# Tuning a nanobody against CheE

The target is the chemotaxis protein CheE from Brevundimonas: MTAPVKTTITSGTAVGTGEGATAVKVVSSLSKKMAEPGGLTVAAIERRSHERLLSHKHDAMQSVERAVSELEQRTARAMAEPDPELYRITSQMLDLAGFFDTGPLYDAGYSLCELLDVMQSRGRWSPDTVRVHVRALRLILKDDCQLTPHSTSLMEGLRAVLEHARKS

The starting binder is a nanobody: QVKLEESGGGLVQAGRSLRLSCAASEHLDSYFRVGWFRQAPGKERESVAVIFGRGGITSYADSVKGRFTISRDNAKKTLYLQMNSLKPEDTAVYYCAAEPRGSRGFSSWGQGTQVTVSS

Predicted structure:
């Protein structure tokens, strides 16, 4: 059970939900080649693994940027009816955002999915509340997903919107 | 944590259909999302189909849209994947997965079931 390949990969293969998540397939499974090769030191292996992680993070965040842009494009139009692509785009973004610990970005996307679910369940559609969420995603992404007083305030606002939607 | 167990995989000819089942130890509509994933030999695991929340909105990978249908029977605690018009490219191990509310990603996974599509 302690075989790093088994435990880490099966737990970490939740990361296989997106290409970026899967691509960062757990370095620990590969690093178990402590069975030694003569080629690489532990420090060099760790450095190479870190470099690959940064490259995958960069690619994943480019995909997140595209997702937020698509959400902005779709929500800038008049939305007389719910757009099922909003769920799809946000879900794919969450797969990437969850893997790299994007803090408030993940939480805002999660709130958007919850909002869409509540609105569908109640047969109500409020495009303005969707636009508020998409704007928050953009602002958080622009601030490099940092947890700041600004992003905290954004998240408090999203929580209030969602709570109101759940109660109305 | 929910326990998930897939069944229904096997060898099937291209163009035919197969239905996968995932038995769960808990009701699935209380989870943020539940879904099917697959991993082909030499490839990374990918999302195939997902059901969100209580409302049950579904999402599909482009490669399976129109051919595969995800469904959920909450009373039977079972998630399904109906796979029609199967192609050799659909050959993979298929996994059932669940994301609890508040989790940052799918944290519960089944052991997987092999689907092999012969030409």
């Amino acid at each position: 059970m302690t075989a790093p390949v088994k435990t880490t990969i099966t737990s970490g293969t939740a990361v296989g939900t997106g290409e970026g998540a899967t691509a960062v397939k757990v370095v620990s499974s590969l690093s178990k080649k402590m069975a030694e090769p003569g080629g690489l030191t532990v420090a060099a292996i760790e450095r190479r693994s870190h470099e690959r992680l940064l490259s995958h993070k960069h690619d994943a965040m480019q995909s997140v940027e595209r997702a937020v842009s698509e959400l902005e494009q779709r929500t800038a139009r008049a939305m007389a009816e719910p757009d099922p692509e909003l769920y799809r785009i946000t879900s794919q973004m969450l797969d990437l955002a969850g893997f790299f610990d994007t803090g408030p970005l993940y939480d805002a996307g999660y709130s958007l999915c919850e909002l869409l679910d509540v609105m569908q369940s109640r047969g109500r559609w409020s495009p303005d509340t969707v636009r508020v969420h998409v704007r928050a995603l953009r602002l958080i992404l622009k601030d490099d997903c940092q947890l700041t007083p600004h992003s905290t305030s954004l998240m408090e606002g999203l929580r209030a919107v969602l709570e109101h939607a759940r109660k109305s | 944590q929910v326990k998930l167990e897939e069944s229904g995989g096997g060898l099937v000819q291209a163009g035919r259909s197969l239905r996968l089942s995932c038995a769960a130890s808990e009701h699935l509509d209380s989870y943020f999302r539940v879904g099917w994933f697959r991993q082909a030999p030499g490839k990374e695991r990918e999302s195939v189909a997902v059901i969100f929340g209580r409302g049950g909105i579904t999402s599909y990978a482009d490669s399976v849209k129109g051919r595969f249908t995800i469904s959920r029977d909450n009373a039977k605690k079972t998630l399904y994947l109906q796979m029609n018009s199967l192609k050799p490219e659909d050959t993979a191990v298929y996994y059932c997965a669940a994301e609890p509310r508040g989790s940052r990603g799918f944290s519960s996974w089944g052991q997987g079931t092999q689907v092999t599509v012969s030409s």

Numbering runs sequentially along each chain and follows no antibody scheme. All structures and outcomes here are computed, with no experiment behind them.

The site lies on CheE's helices, where Y87, L94, Y106 and Y110 offer packing surfaces among the acidic D95, E114 and D117. The nanobody meets it with all three binding loops, CDR1 to CDR3. Each trial makes swaps in the working design, the best binder so far.

## I57→Y and R101→L

Binder I57 in CDR2 rests against target Y87 and Q120, while R101 in CDR3 forms a salt bridge with target E114. Will these swaps let the binder engage more strongly?

No, less strongly, by prediction, and both are dropped. No reliable pose emerges. Leucine cannot keep the salt bridge and tyrosine may crowd its neighbours, so either could be responsible.

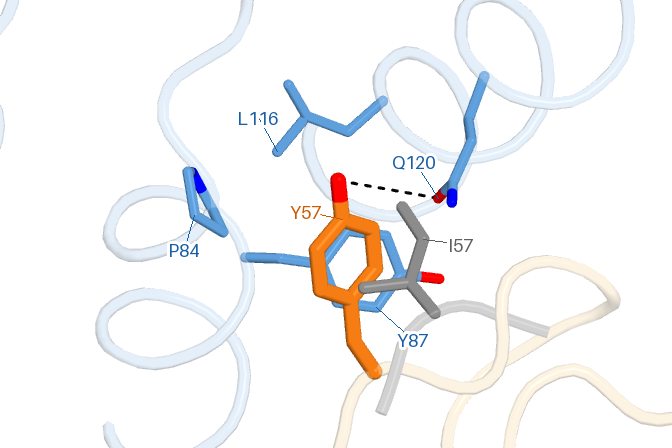
I57→Y near target Y87, L116 and Q120, with the old side chain gray, the new one orange and target residues blue. These views use one predicted model apiece and draw its polar contacts as dashes; the discussion ignores those that don't recur across predictions.

## R54→S

In CDR2, R54 hydrogen-bonds through its backbone to target D117. Does the serine variant bind more tightly than the working design?

No, it is predicted to bind about as tightly, so arginine stays. The pose shifts and S54 has no lasting contact, suggesting that this bond is dispensable.

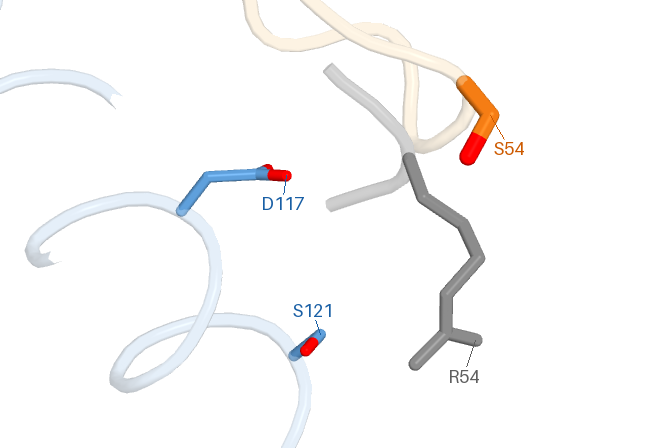
R54→S beside target D117 and S121.

## D29→E

D29 in CDR1 makes no consistent contact with CheE. Is glutamate better, worse or the same for binding?

Better, in the prediction, and it is kept. E29 has the same charge and a longer reach but finds no steady partner either, so the contacts do not explain the gain.

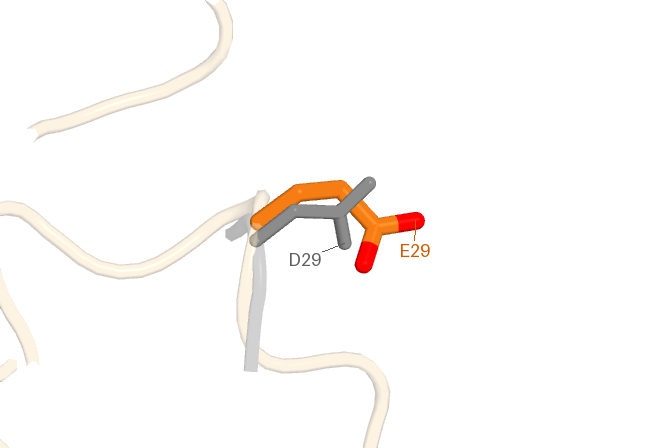
D29→E, with no target residue close enough to draw.

## E99→Q

E99 in CDR3 hydrogen-bonds to target Y106. Is glutamine a gain, a loss or a wash?

A predicted gain, and it carries forward. Q99 keeps the bond in a shifted pose. Shedding a negative charge may help against this acidic site.

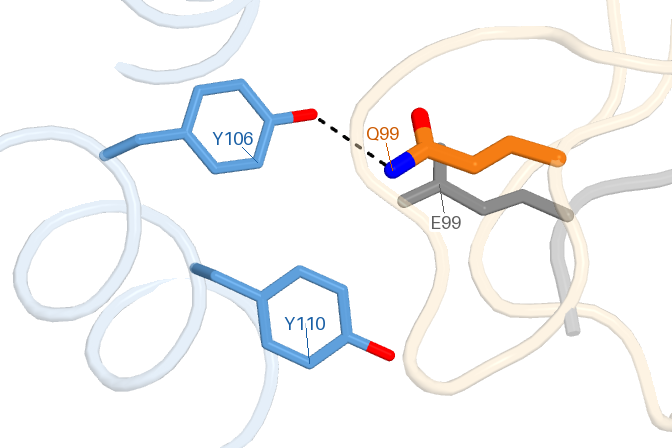
E99→Q beside target Y106 and Y110.

## F106→W and S107→N

In CDR3, F106 only grazes target D95, and S107 has no regular partner. Would one expect this variant to bind less well?

No, better binding is predicted, and both swaps stay. The pose shifts and binder W106 hydrogen-bonds to target D95, presumably through the ring NH that phenylalanine lacks. N107 finds no partner, though this trial cannot divide the credit.

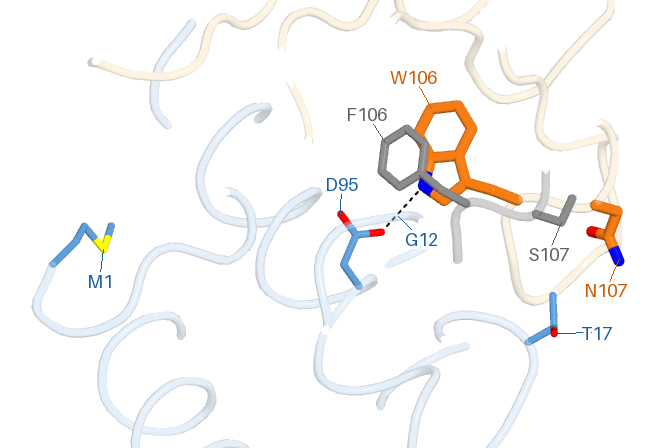
F106→W and S107→N with target M1, G12, T17 and D95.

## F32→L and W106→H

F32 in CDR1 nestles against target L94, Y110, C113 and E114, and binder W106 bonds to target D95. Do these swaps leave affinity intact?

No, predicted affinity drops sharply, and neither is kept. There is no dependable pose to inspect. Smaller side chains might underfill the first patch, fall short of the aspartate, or both.

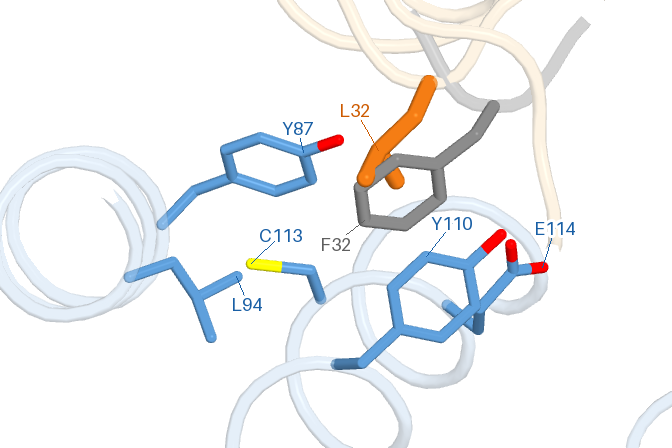
F32→L among target L94, Y110, C113 and E114.

## R33→H and I57→M

R33 in CDR1 hydrogen-bonds to the backbone and side chain of target S91 and pairs with target D95. Binder I57 lies against target Y87 and Q120. Will these swaps strengthen engagement?

No, modelled engagement is far weaker, and both are discarded. The pose is uncertain. Histidine, shorter and mostly neutral, probably cannot reproduce arginine's bonds, although methionine may also contribute.

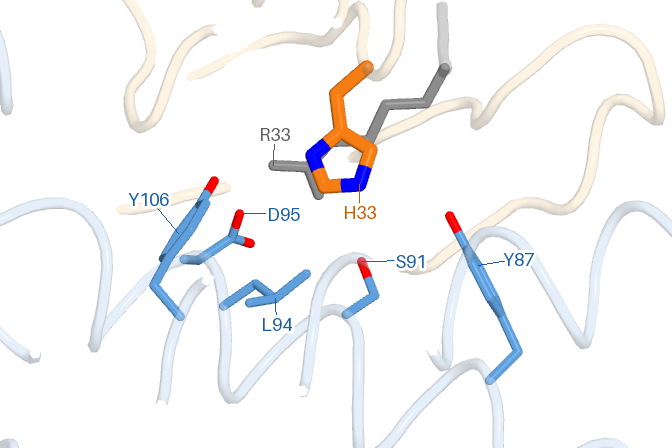
R33→H near target S91, L94 and D95.

## E29→D, I57→F, W106→F and N107→D

Binder E29 and N107 lack steady contacts, I57 touches target Y87 and Q120, and W106 bonds to target D95. Does this variant bind more tightly?

No, far less tightly by computation, so the working design stands. In a shifted pose, binder F57 keeps the same neighbours, while binder D29 and D107 have no partners. F106 merely brushes target D95, and binder R101 loses a salt bridge to target D117. Those lost bonds and the return to D29 may all matter.

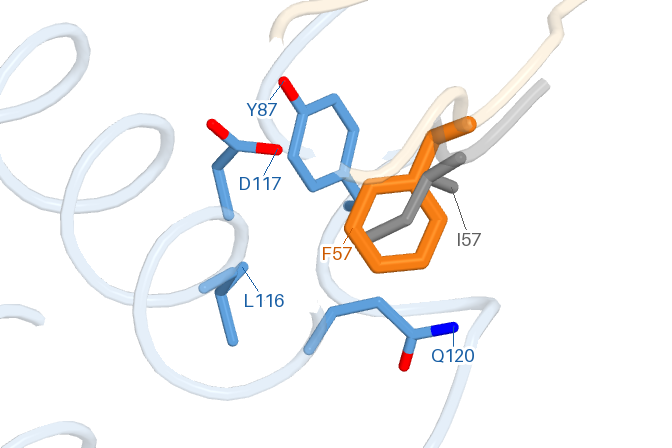
I57→F among target Y87, L116, D117 and Q120.

## S30→D

S30 in CDR1 has no lasting hold on CheE. Is aspartate better, worse or the same?

About the same, as predicted, and serine stays. The pose shifts, but D30 also lacks a partner, which may be why its charge matters little.

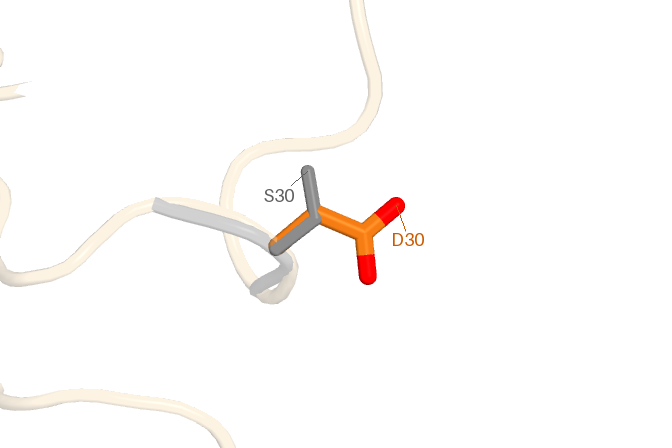
S30→D, with the old binder laid onto the new pose and no target residue near enough to draw.

## P100→N

P100 in CDR3 just skims target Y110. Gain, loss or wash?

A computed wash, so proline remains. N100 skims the same tyrosine in a shifted pose, suggesting that the loop can do without proline's rigidity.

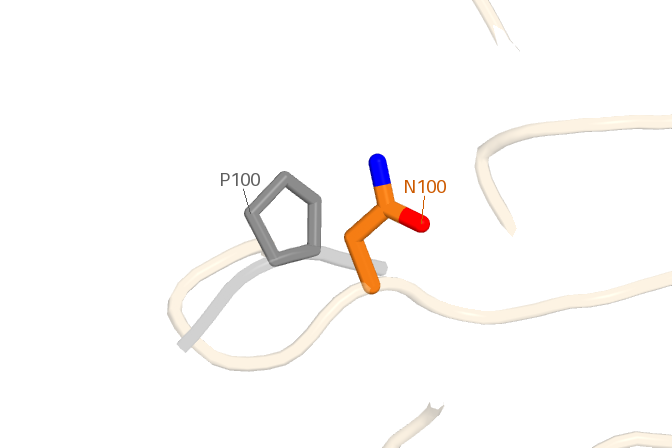
P100→N, with no target residue within drawing range.

## S30→D, I57→L and S103→A

Binder S30 has no steady partner, I57 leans on target Y87 and Q120, and S103 in CDR3 lightly touches target Y106 and Y110. Would one anticipate weaker binding?

No, better binding is expected, and all three join the working design. As the pose shifts, L57 adds target L116 to its packing, and binder F52 trades target S91 for C113, E114 and D117. Contacts at binder positions 30 and 103 are unchanged. Leucine's branching may fit better, but it is never tested alone.

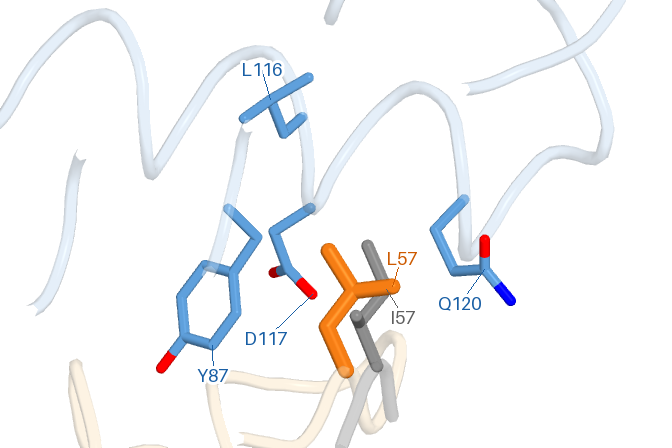
I57→L among target Y87, L116, D117 and Q120.

## F32→V and W106→S

Binder F32 still covers target L94, Y110, C113 and E114, and W106 still bonds to target D95. Does affinity survive these swaps?

No, computed affinity falls steeply, and both are rejected. No trustworthy pose is found. Replacing two large rings with small side chains probably removes too much contact surface.

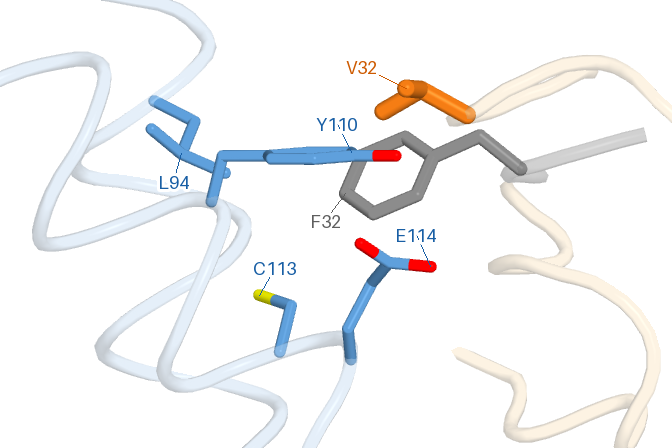
F32→V among target L94, Y110, C113 and E114.

## W106→F

Only binder W106, the hydrogen-bond partner of target D95, changes here. Will phenylalanine let the binder engage more strongly?

No, less strongly in the model, so tryptophan stays. F106 hardly reaches the aspartate and the pose shifts: binder L57 loses target L116, and F52 gives up target E114 and D117 for S91. This lone swap shows that tryptophan matters to the prediction, plausibly through its hydrogen bond.

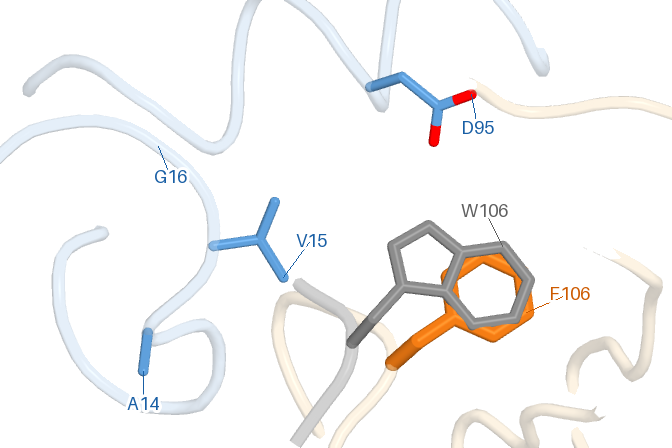
W106→F near target A14, V15, G16 and D95.

## F52→V, P100→A, R104→I and N107→D

F52 in CDR2 contacts target Y87, C113, E114 and D117. R104 in CDR3 bonds to the backbone of target G103, lies on target Y106 and pairs with target D107. Binder P100 grazes target Y110, and N107 has no partner. Does this variant bind more tightly?

Yes, tighter binding is predicted, and all four are kept. V52 retains target Y87 and D117, I104 packs against target G98 and Y106, and binder A100 and D107 add no contacts. In the shifted pose, binder G56 and S59 gain hydrogen bonds to target Q120 and Q92 respectively, while binder R54 and R101 lose their bonds to target D117. Compact side chains may let the loops settle better, though no single swap can claim the gain.

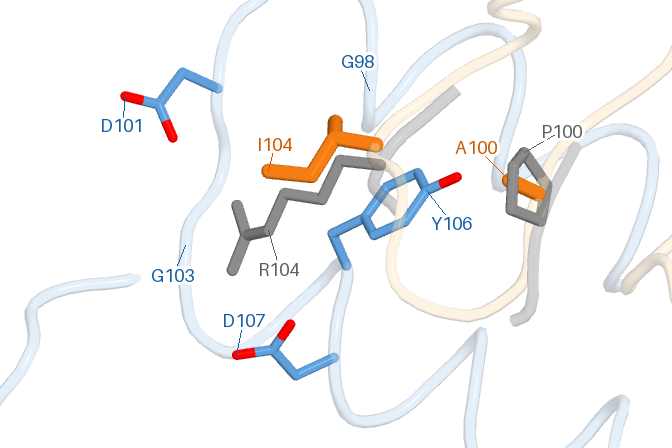
R104→I and P100→A with target G98, G103, Y106 and D107.

## F32→R, G55→Y and S59→R

Binder F32 occupies the patch around target L94 and Y110. In CDR2, G55's backbone bonds to target D117, while S59 touches target Y87 and R88 and bonds to target Q92. Is this variant better, worse or the same?

Far worse, by prediction, and it is set aside with no credible pose. Charge in a greasy patch, bulk in place of glycine and repulsion from target R88 are all possible causes.

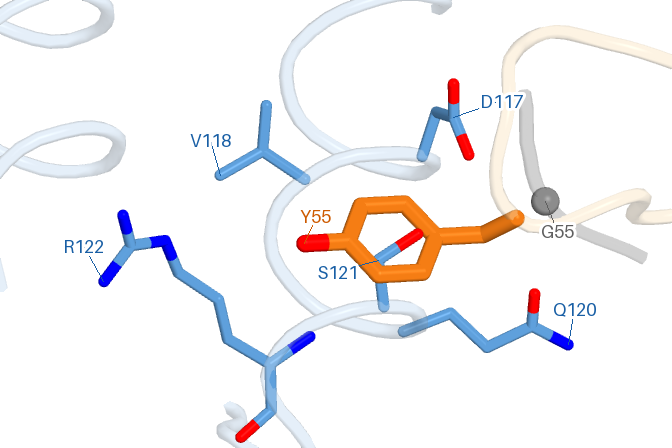
G55→Y, laid onto the earlier design's pose, near target D117, Q120 and S121.

## R33→Q, G55→L, G56→A and R101→Y

Binder R33 holds target S91 and D95, the two glycine backbones bond to target D117 and Q120, and binder R101 pairs with target E114. Gain, loss or wash?

A large predicted loss, and none is kept. The nanobody sits differently: Q33 bonds to target Q62, L55 meets target D144 and Q146, Y101 lies on target R138 and K142, and A56 has no steady contact. Removing several anchors together probably costs it the original site.

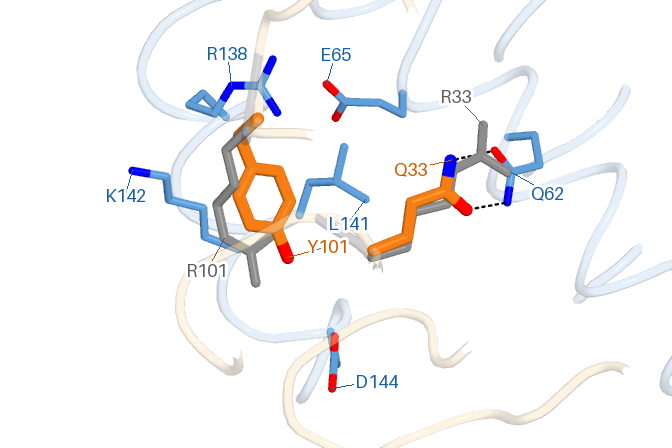
R33→Q and R101→Y near target Q62, R138 and K142, with the old binder laid onto the new pose.

## What CheE wants from a binder

The best design carries D29→E, S30→D, F52→V, I57→L, E99→Q, P100→A, S103→A, R104→I, F106→W and S107→D. It has a confidently modelled interface and is predicted to bind far better than the start.

Its sequence is: QVKLEESGGGLVQAGRSLRLSCAASEHLEDYFRVGWFRQAPGKERESVAVIVGRGGLTSYADSVKGRFTISRDNAKKTLYLQMNSLKPEDTAVYYCAAQARGAIGWDSWGQGTQVTVSS

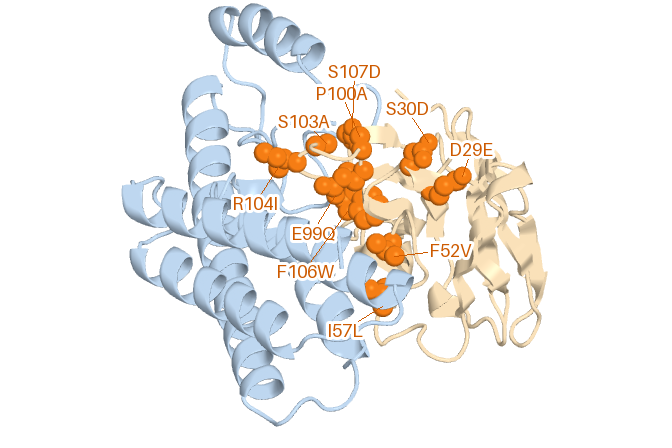
The final complex, with CheE pale blue, the binder pale orange and side chains that differ from the start as orange spheres.

The predictions favor keeping aromatic F32 on the patch around target L94 and Y110, with binder R33 and R101 facing target D95 and E114, although these three are only ever changed alongside other positions. In CDR2, the favored design has glycines at 55 and 56 bonding to target D117 and Q120, aliphatic side chains at 52 and 57 against target Y87, and a small polar residue at 59.

In CDR3, single swaps support neutral Q99 beside target Y106 and hydrogen-bonding W106 beside target D95, while hydrophobic I104 is favored as part of a group. The predictions argue against shrinking binder positions 32 and 106 together, and against combinations that strip the anchoring arginines or add bulk at binder G55.